The target is a DUF3783 domain-containing protein from Deferribacter.

Target sequence: MRTTKILVCGMGEIEFGALCKMCEKEKFDEPVIVFEGHKDLLVKDLLKFQPDVENKKATKERMILFNDMPQQEIIRFIETYKKYGFPKPLFCVVTEHNVEWSIEYLLSHLVKEREEVERYHRMRQKR

Starting minibinder sequence: SERELYRALFRRLDPEEQEAYREFLRERFSEEDVEKILKGGIRISALNELLEFIDEYREEKAQ

Structure prediction before any mutation:
Amino acid sequence: MRTTKILVCGMGEIEFGALCKMCEKEKFDEPVIVFEGHKDLLVKDLLKFQPDVENKKATKERMILFNDMPQQEIIRFIETYKKYGFPKPLFCVVTEHNVEWSIEYLLSHLVKEREEVERYHRMRQKR
Amino acid sequence: SERELYRALFRRLDPEEQEAYREFLRERFSEEDVEKILKGGIRISALNELLEFIDEYREEKAQ
Repeated sequence: MRTTKILVCGMGEIEFGALCKMCEKEKFDEPVIVFEGHKDLLVKDLLKFQPDVENKKATKERMILFNDMPQQEIIRFIETYKKYGFPKPLFCVVTEHNVEWSIEYLLSHLVKEREEVERYHRMRQKR
Repeated sequence: SERELYRALFRRLDPEEQEAYREFLRERFSEEDVEKILKGGIRISALNELLEFIDEYREEKAQ
């Protein structure tokens, strides 16, 4: 019924618990954890429902995915997250395009784009 | 929207930071793509690229 506003990848149980406490204290929507066992599922489906899975390991990459959230709240979340000292994640906003992607594809896409930027930068520095 | 968020974060930079970010983009993208990115662009990772730039630039200046 309620669509998730904050999806989180790449956190273990203790760290996710701390994030939930931050969200409760600072008045953010409750985040929802995405496990390795969910990686083949589409963003749009995971925003609606989290099926039970056996593989509850954290994904390799850390991501925080925002959905249907006012821009001021996203900015406040990012600032608060940094203030609490959590490791830097890949931040992402759900769009009409990436909502149709699997979690695995989205994470791979973000990593690939980051690597392309780094590769171009290194090439230009050598010249 | 994502575009509005990106633009809002960019506008929070002071002018020196904005120019440094433009130069950061010019080192990594064509001039055509830089304009598209600054408009809130063509890349799903643009938000992270801006956020990482802000952190690194400000850390460097604090030293």

All structures and binding outcomes here are computed predictions, not laboratory measurements.

## Mutant 1: E4D

Q: In the starting design, which serves as the first template, binder Glu4 only grazes target Gln71. Is E4D expected to be affinity-enhancing or affinity-reducing?

A: Expected to be neither. Asp4 keeps the charge and the faint contact, so the missing methylene probably contributes little. The template stays.

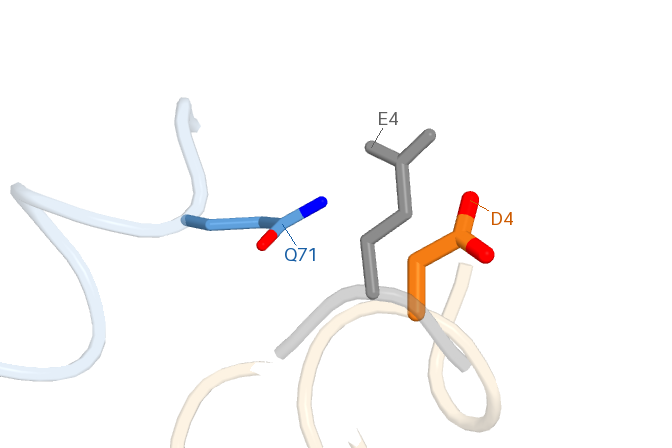
E4D beside target Gln71, with the old side chain in gray, the new one in orange and target residues in blue. In every panel, a dashed line is a polar contact in that particular model; the description keeps to bonds found in a majority of the models.

## Mutant 2: R12M

Q: Binder Arg12, in the first helix, rests on target Ile75 and forms a salt bridge with Glu79. Does the R12M mutant hold on to the target more tightly?

A: Seemingly not; its predicted grip loosens, and the mutation is dropped. The model finds no reliable placement for this mutant. Methionine can imitate arginine's hydrocarbon stem but not its charge, so the likely cost is the pairing with Glu79.

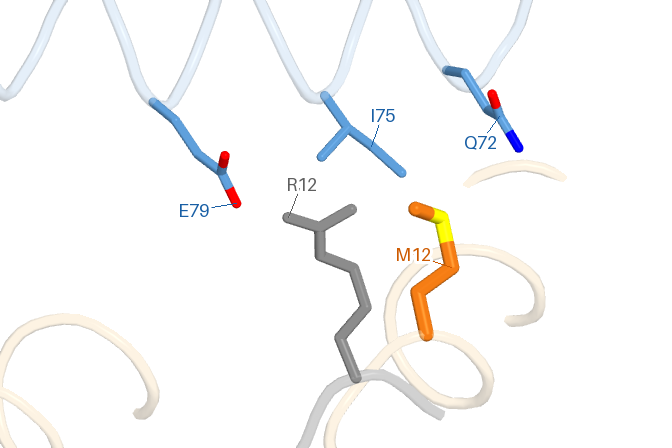
R12M with target Gln72, Ile75 and Glu79.

## Mutant 3: S45D

Q: Binder Ser45, in the fourth helix, hydrogen-bonds to target Glu113 through both backbone and side chain. Would S45D hurt the binder's grip?

A: No, predicted binding should hold steady, and the template is unchanged. The binder shifts, however. Asp45 hydrogen-bonds to target His109 while lying near the like charge of Glu113. Binder Glu2 leaves target Val93 for Thr95 and the backbone of Glu96, another acid, and binder Leu5 loses Ile74 and Ile75. The new contacts may roughly repay the losses and repulsions.

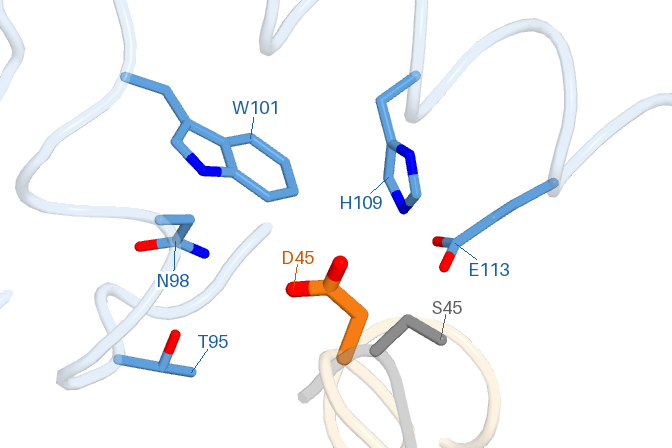
S45D with target Thr95, Asn98, Trp101, His109 and Glu113, the old binder laid onto the new pose.

## Mutant 4: E49D

Q: Binder Glu49, in the fourth helix, brushes target Val117. Classify E49D as affinity-enhancing, affinity-reducing or neutral.

A: Neutral, by prediction, so it is not adopted. Asp49 is equally peripheral, and binder Arg28 picks up target Tyr120 without evident benefit. An acid has little to offer valine at either length.

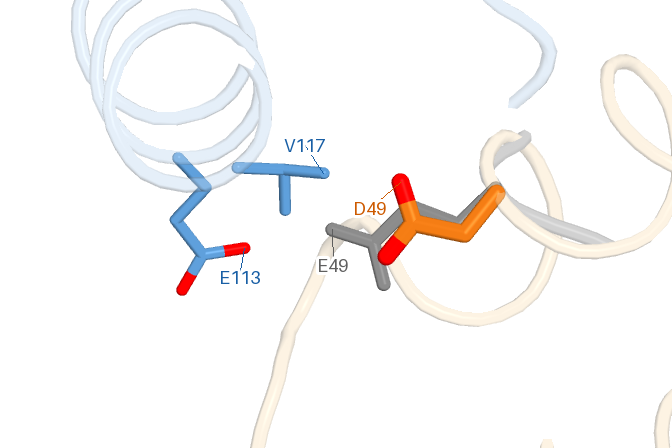
E49D with target Glu113 and Val117.

## Mutant 5: R43Y

Q: Binder Arg43, in a loop, lies against target Glu113 and hydrogen-bonds to its backbone. What does R43Y do to affinity?

A: Lowers it, in the prediction, and Arg43 is kept. The mutant's position on the target is uncertain. A flexible, positive side chain plausibly suits this acidic spot better than a rigid, neutral ring.

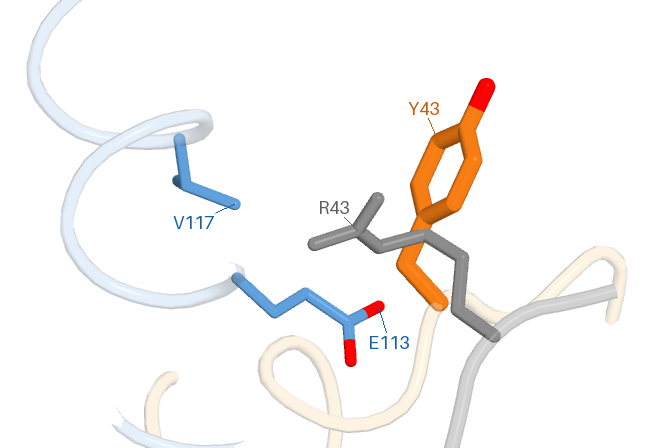
R43Y with target Glu113 and Val117.

## Mutant 6: L5F/L51F

Q: Binder Leu5, in the first helix, meets target Gln71, Ile74 and Ile75, while Leu51, in the fourth, meets Ile78 and Phe91. Does L5F/L51F bring about stronger binding than the template's?

A: No, predicted binding weakens, and both mutations are discarded. No trustworthy binding arrangement emerges. Phenylalanine preserves the hydrophobic character but may crowd surfaces that leucine already reaches. The pair does not reveal which ring is responsible.

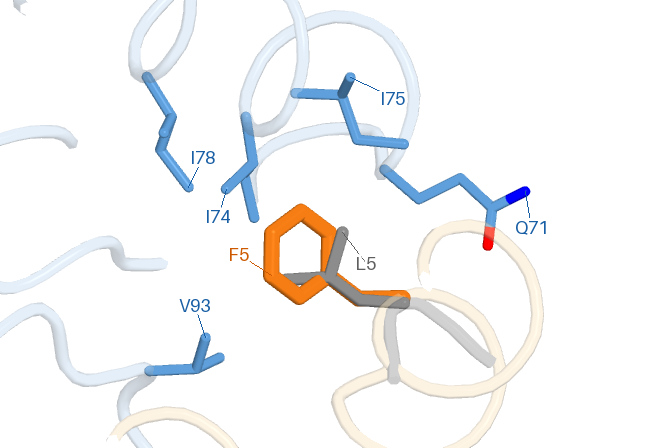
L5F with target Gln71, Ile74, Ile75, Ile78 and Val93, the mutant laid onto the earlier design's pose.

## Mutant 7: L5V

Q: Binder Leu5 again starts against target Gln71, Ile74 and Ile75. Is L5V expected to be affinity-enhancing or affinity-reducing?

A: Expected to be strongly enhancing, and this mutant becomes the template. Val5 retains Gln71 and Ile74 but releases Ile75, and binder Glu4 settles against Gln71. Binder Arg43 loses its hydrogen bond to the target's Glu113 backbone, and binder Leu47 loses Phe91. These contacts do not account for so large a gain. Perhaps a smaller side chain lets the first helix seat more comfortably, which would also fit the phenylalanine result.

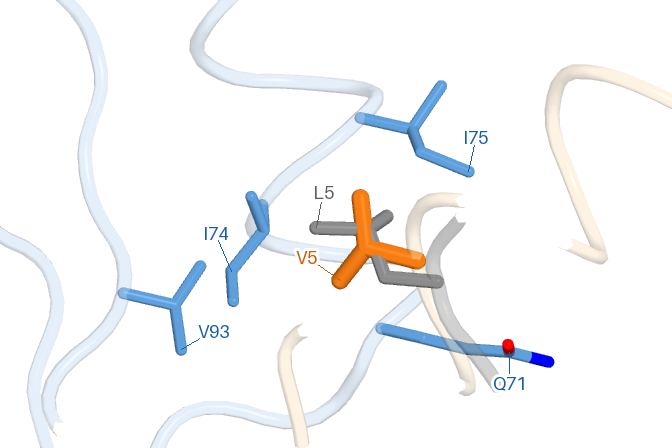
L5V with target Gln71, Ile74, Ile75 and Val93.

## Mutant 8: R26Y

Q: Binder Arg26, in the second helix, hydrogen-bonds through its backbone to target Arg124. Does the R26Y mutant hold on more tightly?

A: Seemingly not; its predicted grip stays similar, and the template stands. Tyr26 only skims Arg124, while binder Ile44 gains target Cys92 and Asn98. Since the original bond comes from the backbone, the side chain itself probably matters little.

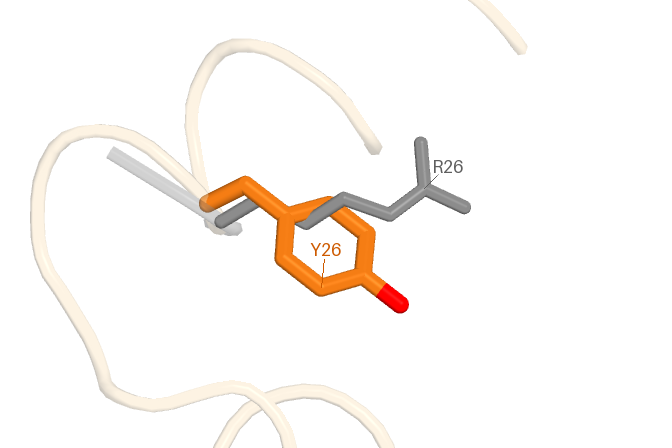
R26Y, with no target residue close enough to be drawn.

## Mutant 9: L51I

Q: Binder Leu51 sits against target Ile78 and Phe91. Would L51I hurt the binder's grip?

A: Yes, it is predicted to weaken binding, so leucine stays. Ile51 touches the same two residues, binder Asp55 lies more closely against target Lys82, and binder Glu4 slips off Gln71. The contacts offer no clear explanation. Isoleucine branches nearer the backbone, which may fit this patch or the binder's helix less well.

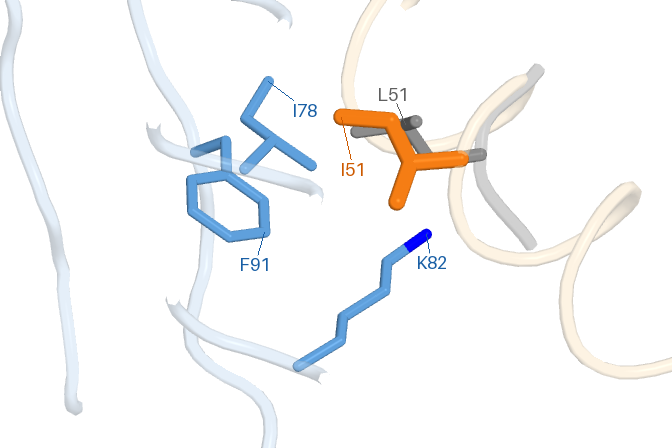
L51I with target Ile78, Lys82 and Phe91.

## Mutant 10: S1A

Q: Ser1, at the binder's N-terminus, has a glancing contact with target Val93. Classify S1A as affinity-enhancing, affinity-reducing or neutral.

A: Predicted to be neutral, and not carried forward. Ala1 remains at the fringe of Val93, and binder Glu2 adds target Thr95. The serine hydroxyl appears dispensable.

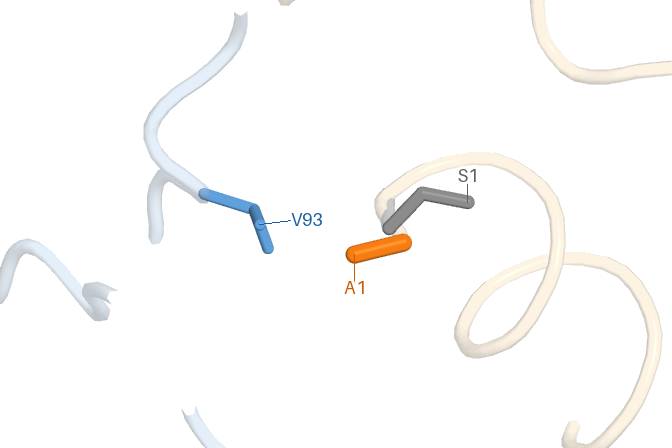
S1A with target Val93.

## Mutant 11: E2R

Q: Binder Glu2, in the first helix, leans on target Val93. What does E2R do to affinity?

A: Nothing meaningful; predicted affinity holds steady, and so does the template. Arg2 keeps Val93 and also reaches Thr95. Both side chains can present a hydrocarbon stem to valine, which may be why reversing the charge changes so little.

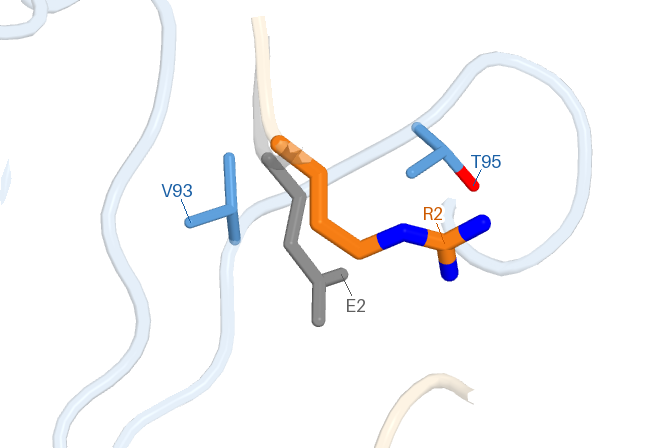
E2R with target Val93 and Thr95.

## Mutant 12: D55T

Q: Binder Asp55, in the fourth helix, forms salt bridges with target Lys82 and Lys88. Does D55T bring about stronger binding than the template's?

A: No, predicted binding weakens sharply, and the mutation is rejected. The model can no longer place the binder with confidence. Neutral threonine cannot balance the two lysines, suggesting that this carboxylate is a major anchor.

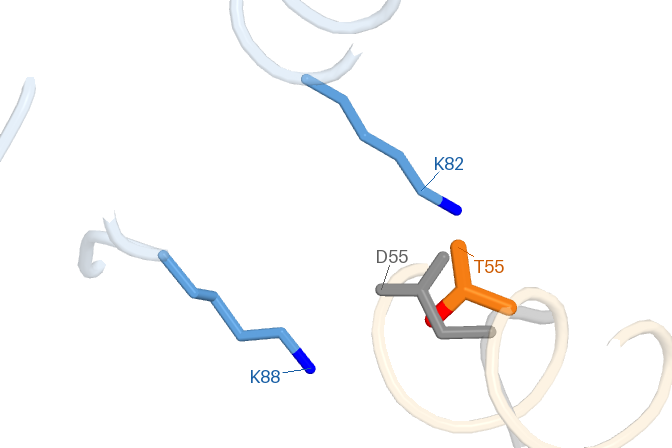
D55T with target Lys82 and Lys88, the mutant laid onto the earlier design's pose.

## Mutant 13: R28M

Q: Binder Arg28, in the second helix, lies along target Val117 and His121. Is R28M expected to be affinity-enhancing or affinity-reducing?

A: Expected to be reducing, so Arg28 remains. Met28 keeps Val117 but trades His121 for Tyr120. Binder Phe24 meets His121 instead, and binder Glu52 gains a salt bridge with Lys88. Meanwhile, binder Phe29 loses Val117, and binder Arg26 loses its bond to Arg124. Arginine may help align this stretch with the target's C-terminal helix, a role the added contacts apparently cannot replace.

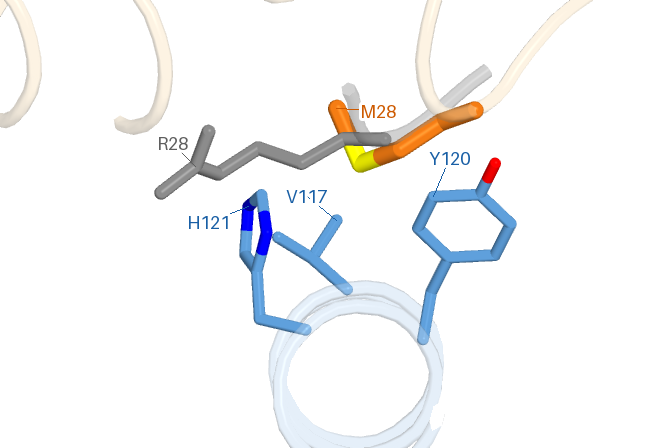
R28M with target Val117, Tyr120 and His121.

## Mutant 14: F29Y

Q: Binder Phe29, in a loop, rests on target Val117 and makes a backbone hydrogen bond to Arg124. Does the F29Y mutant hold on more tightly?

A: Seemingly not; its predicted grip loosens greatly, and the template is retained. Tyr29 has no consistent target contact. Binder Arg26 also loses target Arg124, Arg28 loses Val117, and Ile44 loses Leu110. The added hydroxyl probably lacks room or a polar partner, unsettling the neighbouring interface.

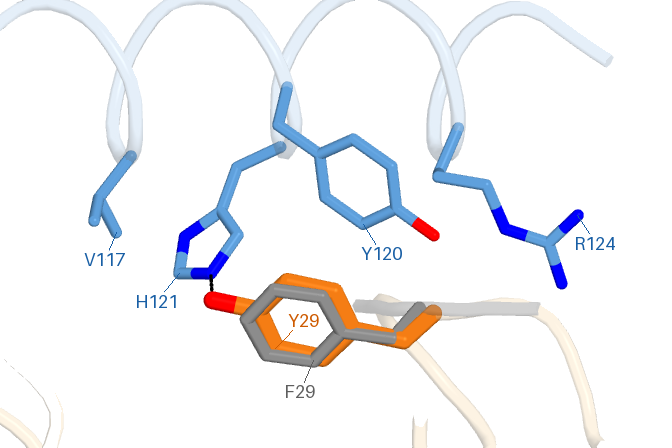
F29Y with target Val117, Tyr120, His121 and Arg124, the old binder laid onto the new pose.

## Mutant 15: E2Q

Q: The template still has Glu2 against target Val93. Would E2Q hurt the binder's grip?

A: No, it is predicted to improve it, and E2Q joins L5V in the template. Gln2 touches the same valine, so the contacts do not explain the gain. Removing negative charge is not enough, since arginine brings no benefit. An uncharged side chain may be easier to hold beside a nonpolar residue than either charged one.

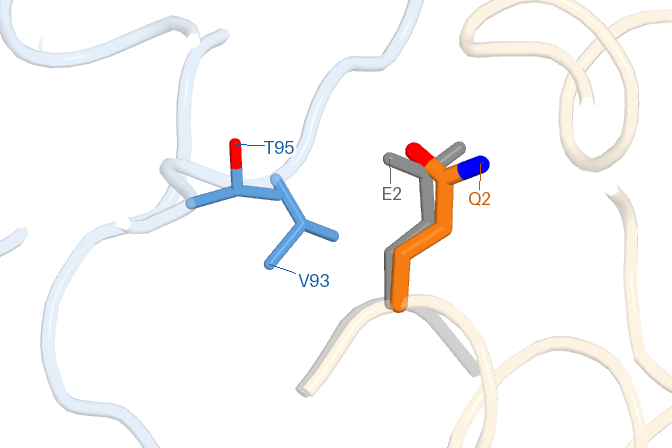
E2Q with target Val93 and Thr95.

## Mutant 16: R43Y/L51K

Q: Binder Arg43 lies against target Glu113, and binder Leu51 against Ile78 and Phe91. Classify R43Y/L51K as affinity-enhancing, affinity-reducing or neutral.

A: Strongly affinity-reducing, by prediction, and neither mutation is kept. The binding geometry becomes unreliable. R43Y is already unfavourable alone on an earlier template. Lys51 plausibly adds to the damage by putting a positive charge on a hydrophobic patch near target Lys82, though its share is not isolated.

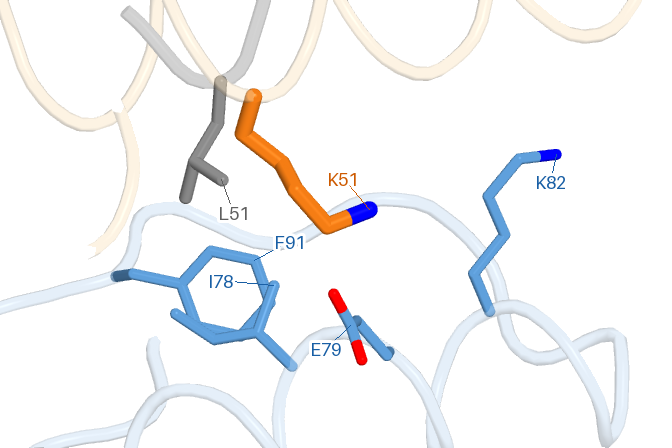
L51K with target Ile78, Glu79, Lys82 and Phe91.

## Mutant 17: N48Q/D55E

Q: Binder Asn48, in the fourth helix, touches target Leu90 and Phe91 and hydrogen-bonds to the Phe91 backbone. Binder Asp55 bridges Lys82 and Lys88. What does N48Q/D55E do to affinity?

A: Lowers it greatly, in the prediction, and the template stays. The model settles on no dependable arrangement. Each mutation preserves the functional group but adds a methylene, so reach probably matters at one or both sites. Which one cannot be told.

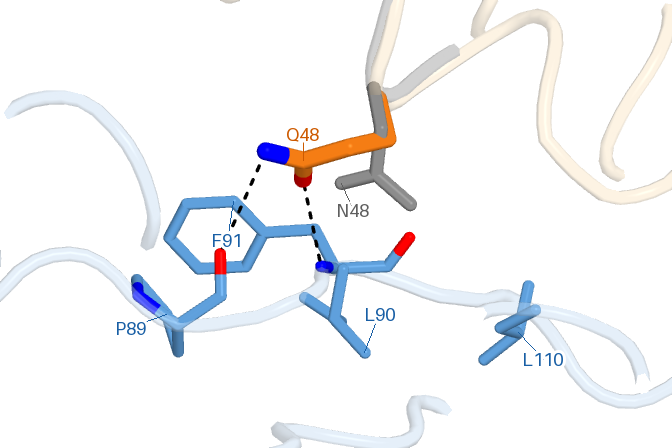
N48Q with target Pro89, Leu90, Phe91 and Leu110.

## Mutant 18: S30P/I44L

Q: In two binder loops, Ser30 grazes target Tyr120, and Ile44 nestles against Trp101, His109 and Leu110. Does S30P/I44L bring about stronger binding than the template's?

A: Yes, stronger binding is predicted, and both mutations are carried forward. Pro30 lies against Tyr120, while Leu44 keeps Trp101 and His109 but releases Leu110. Proline can stack on an aromatic ring and stiffen a loop, and leucine may fit its site more easily. Neither is tested alone, so the credit belongs to the pair.

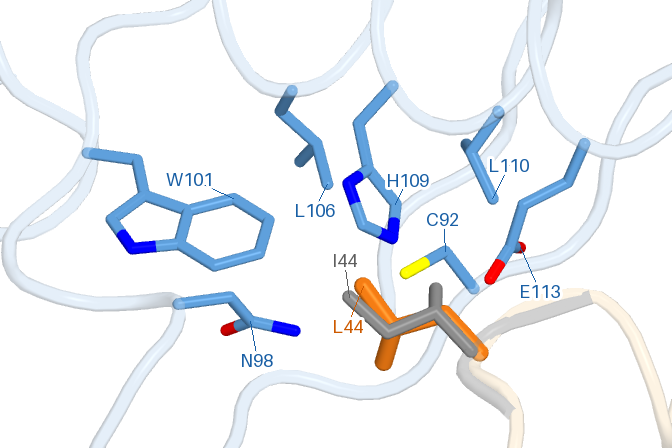
I44L with target Cys92, Asn98, Trp101, Leu106, His109, Leu110 and Glu113.

## What the target wants

The best design is E2Q/L5V/S30P/I44L. It has a confidently modelled interface and is predicted to bind far better than the starting design.

Final sequence: SQREVYRALFRRLDPEEQEAYREFLRERFPEEDVEKILKGGIRLSALNELLEFIDEYREEKAQ

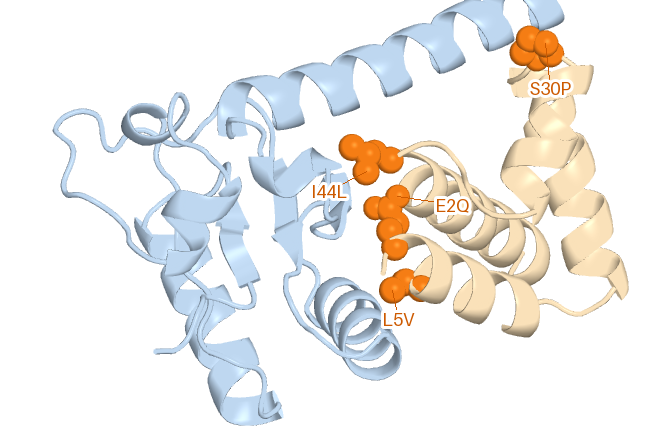
The whole final complex, with the target in pale blue, the binder in pale orange and side chains that differ from the start as orange spheres.

The predictions favor nonpolar side chains of particular shapes. On the binder, these are a small valine at position 5 against target Gln71 and Ile74, leucine at 51 against Ile78 and Phe91, and phenylalanine at 29 against Val117. Uncharged Gln2 is preferred beside target Val93. Binder Pro30 and Leu44 are favored together, facing Tyr120 and the Trp101 and His109 site respectively.

They also favor keeping the binder's polar anchors: Asp55 between target Lys82 and Lys88, Arg12 at Glu79, Arg43 at Glu113, and Arg28 along Val117 and His121. Binder Asn48, bonded to the target's Phe91 backbone, is best left short, although that evidence comes from a double mutant. Binder positions 1, 4, 26, 45 and 49 tolerate the substitutions tried, with a shift in pose for S45D.

The predictions disfavor neutralizing the charged anchors, adding a hydroxyl at 29, changing the branching at 51, enlarging 5 and 51 together, and lengthening 48 and 55 together. Fit appears to matter more than added contact, since the largest predicted gain from a single mutation comes from a smaller side chain.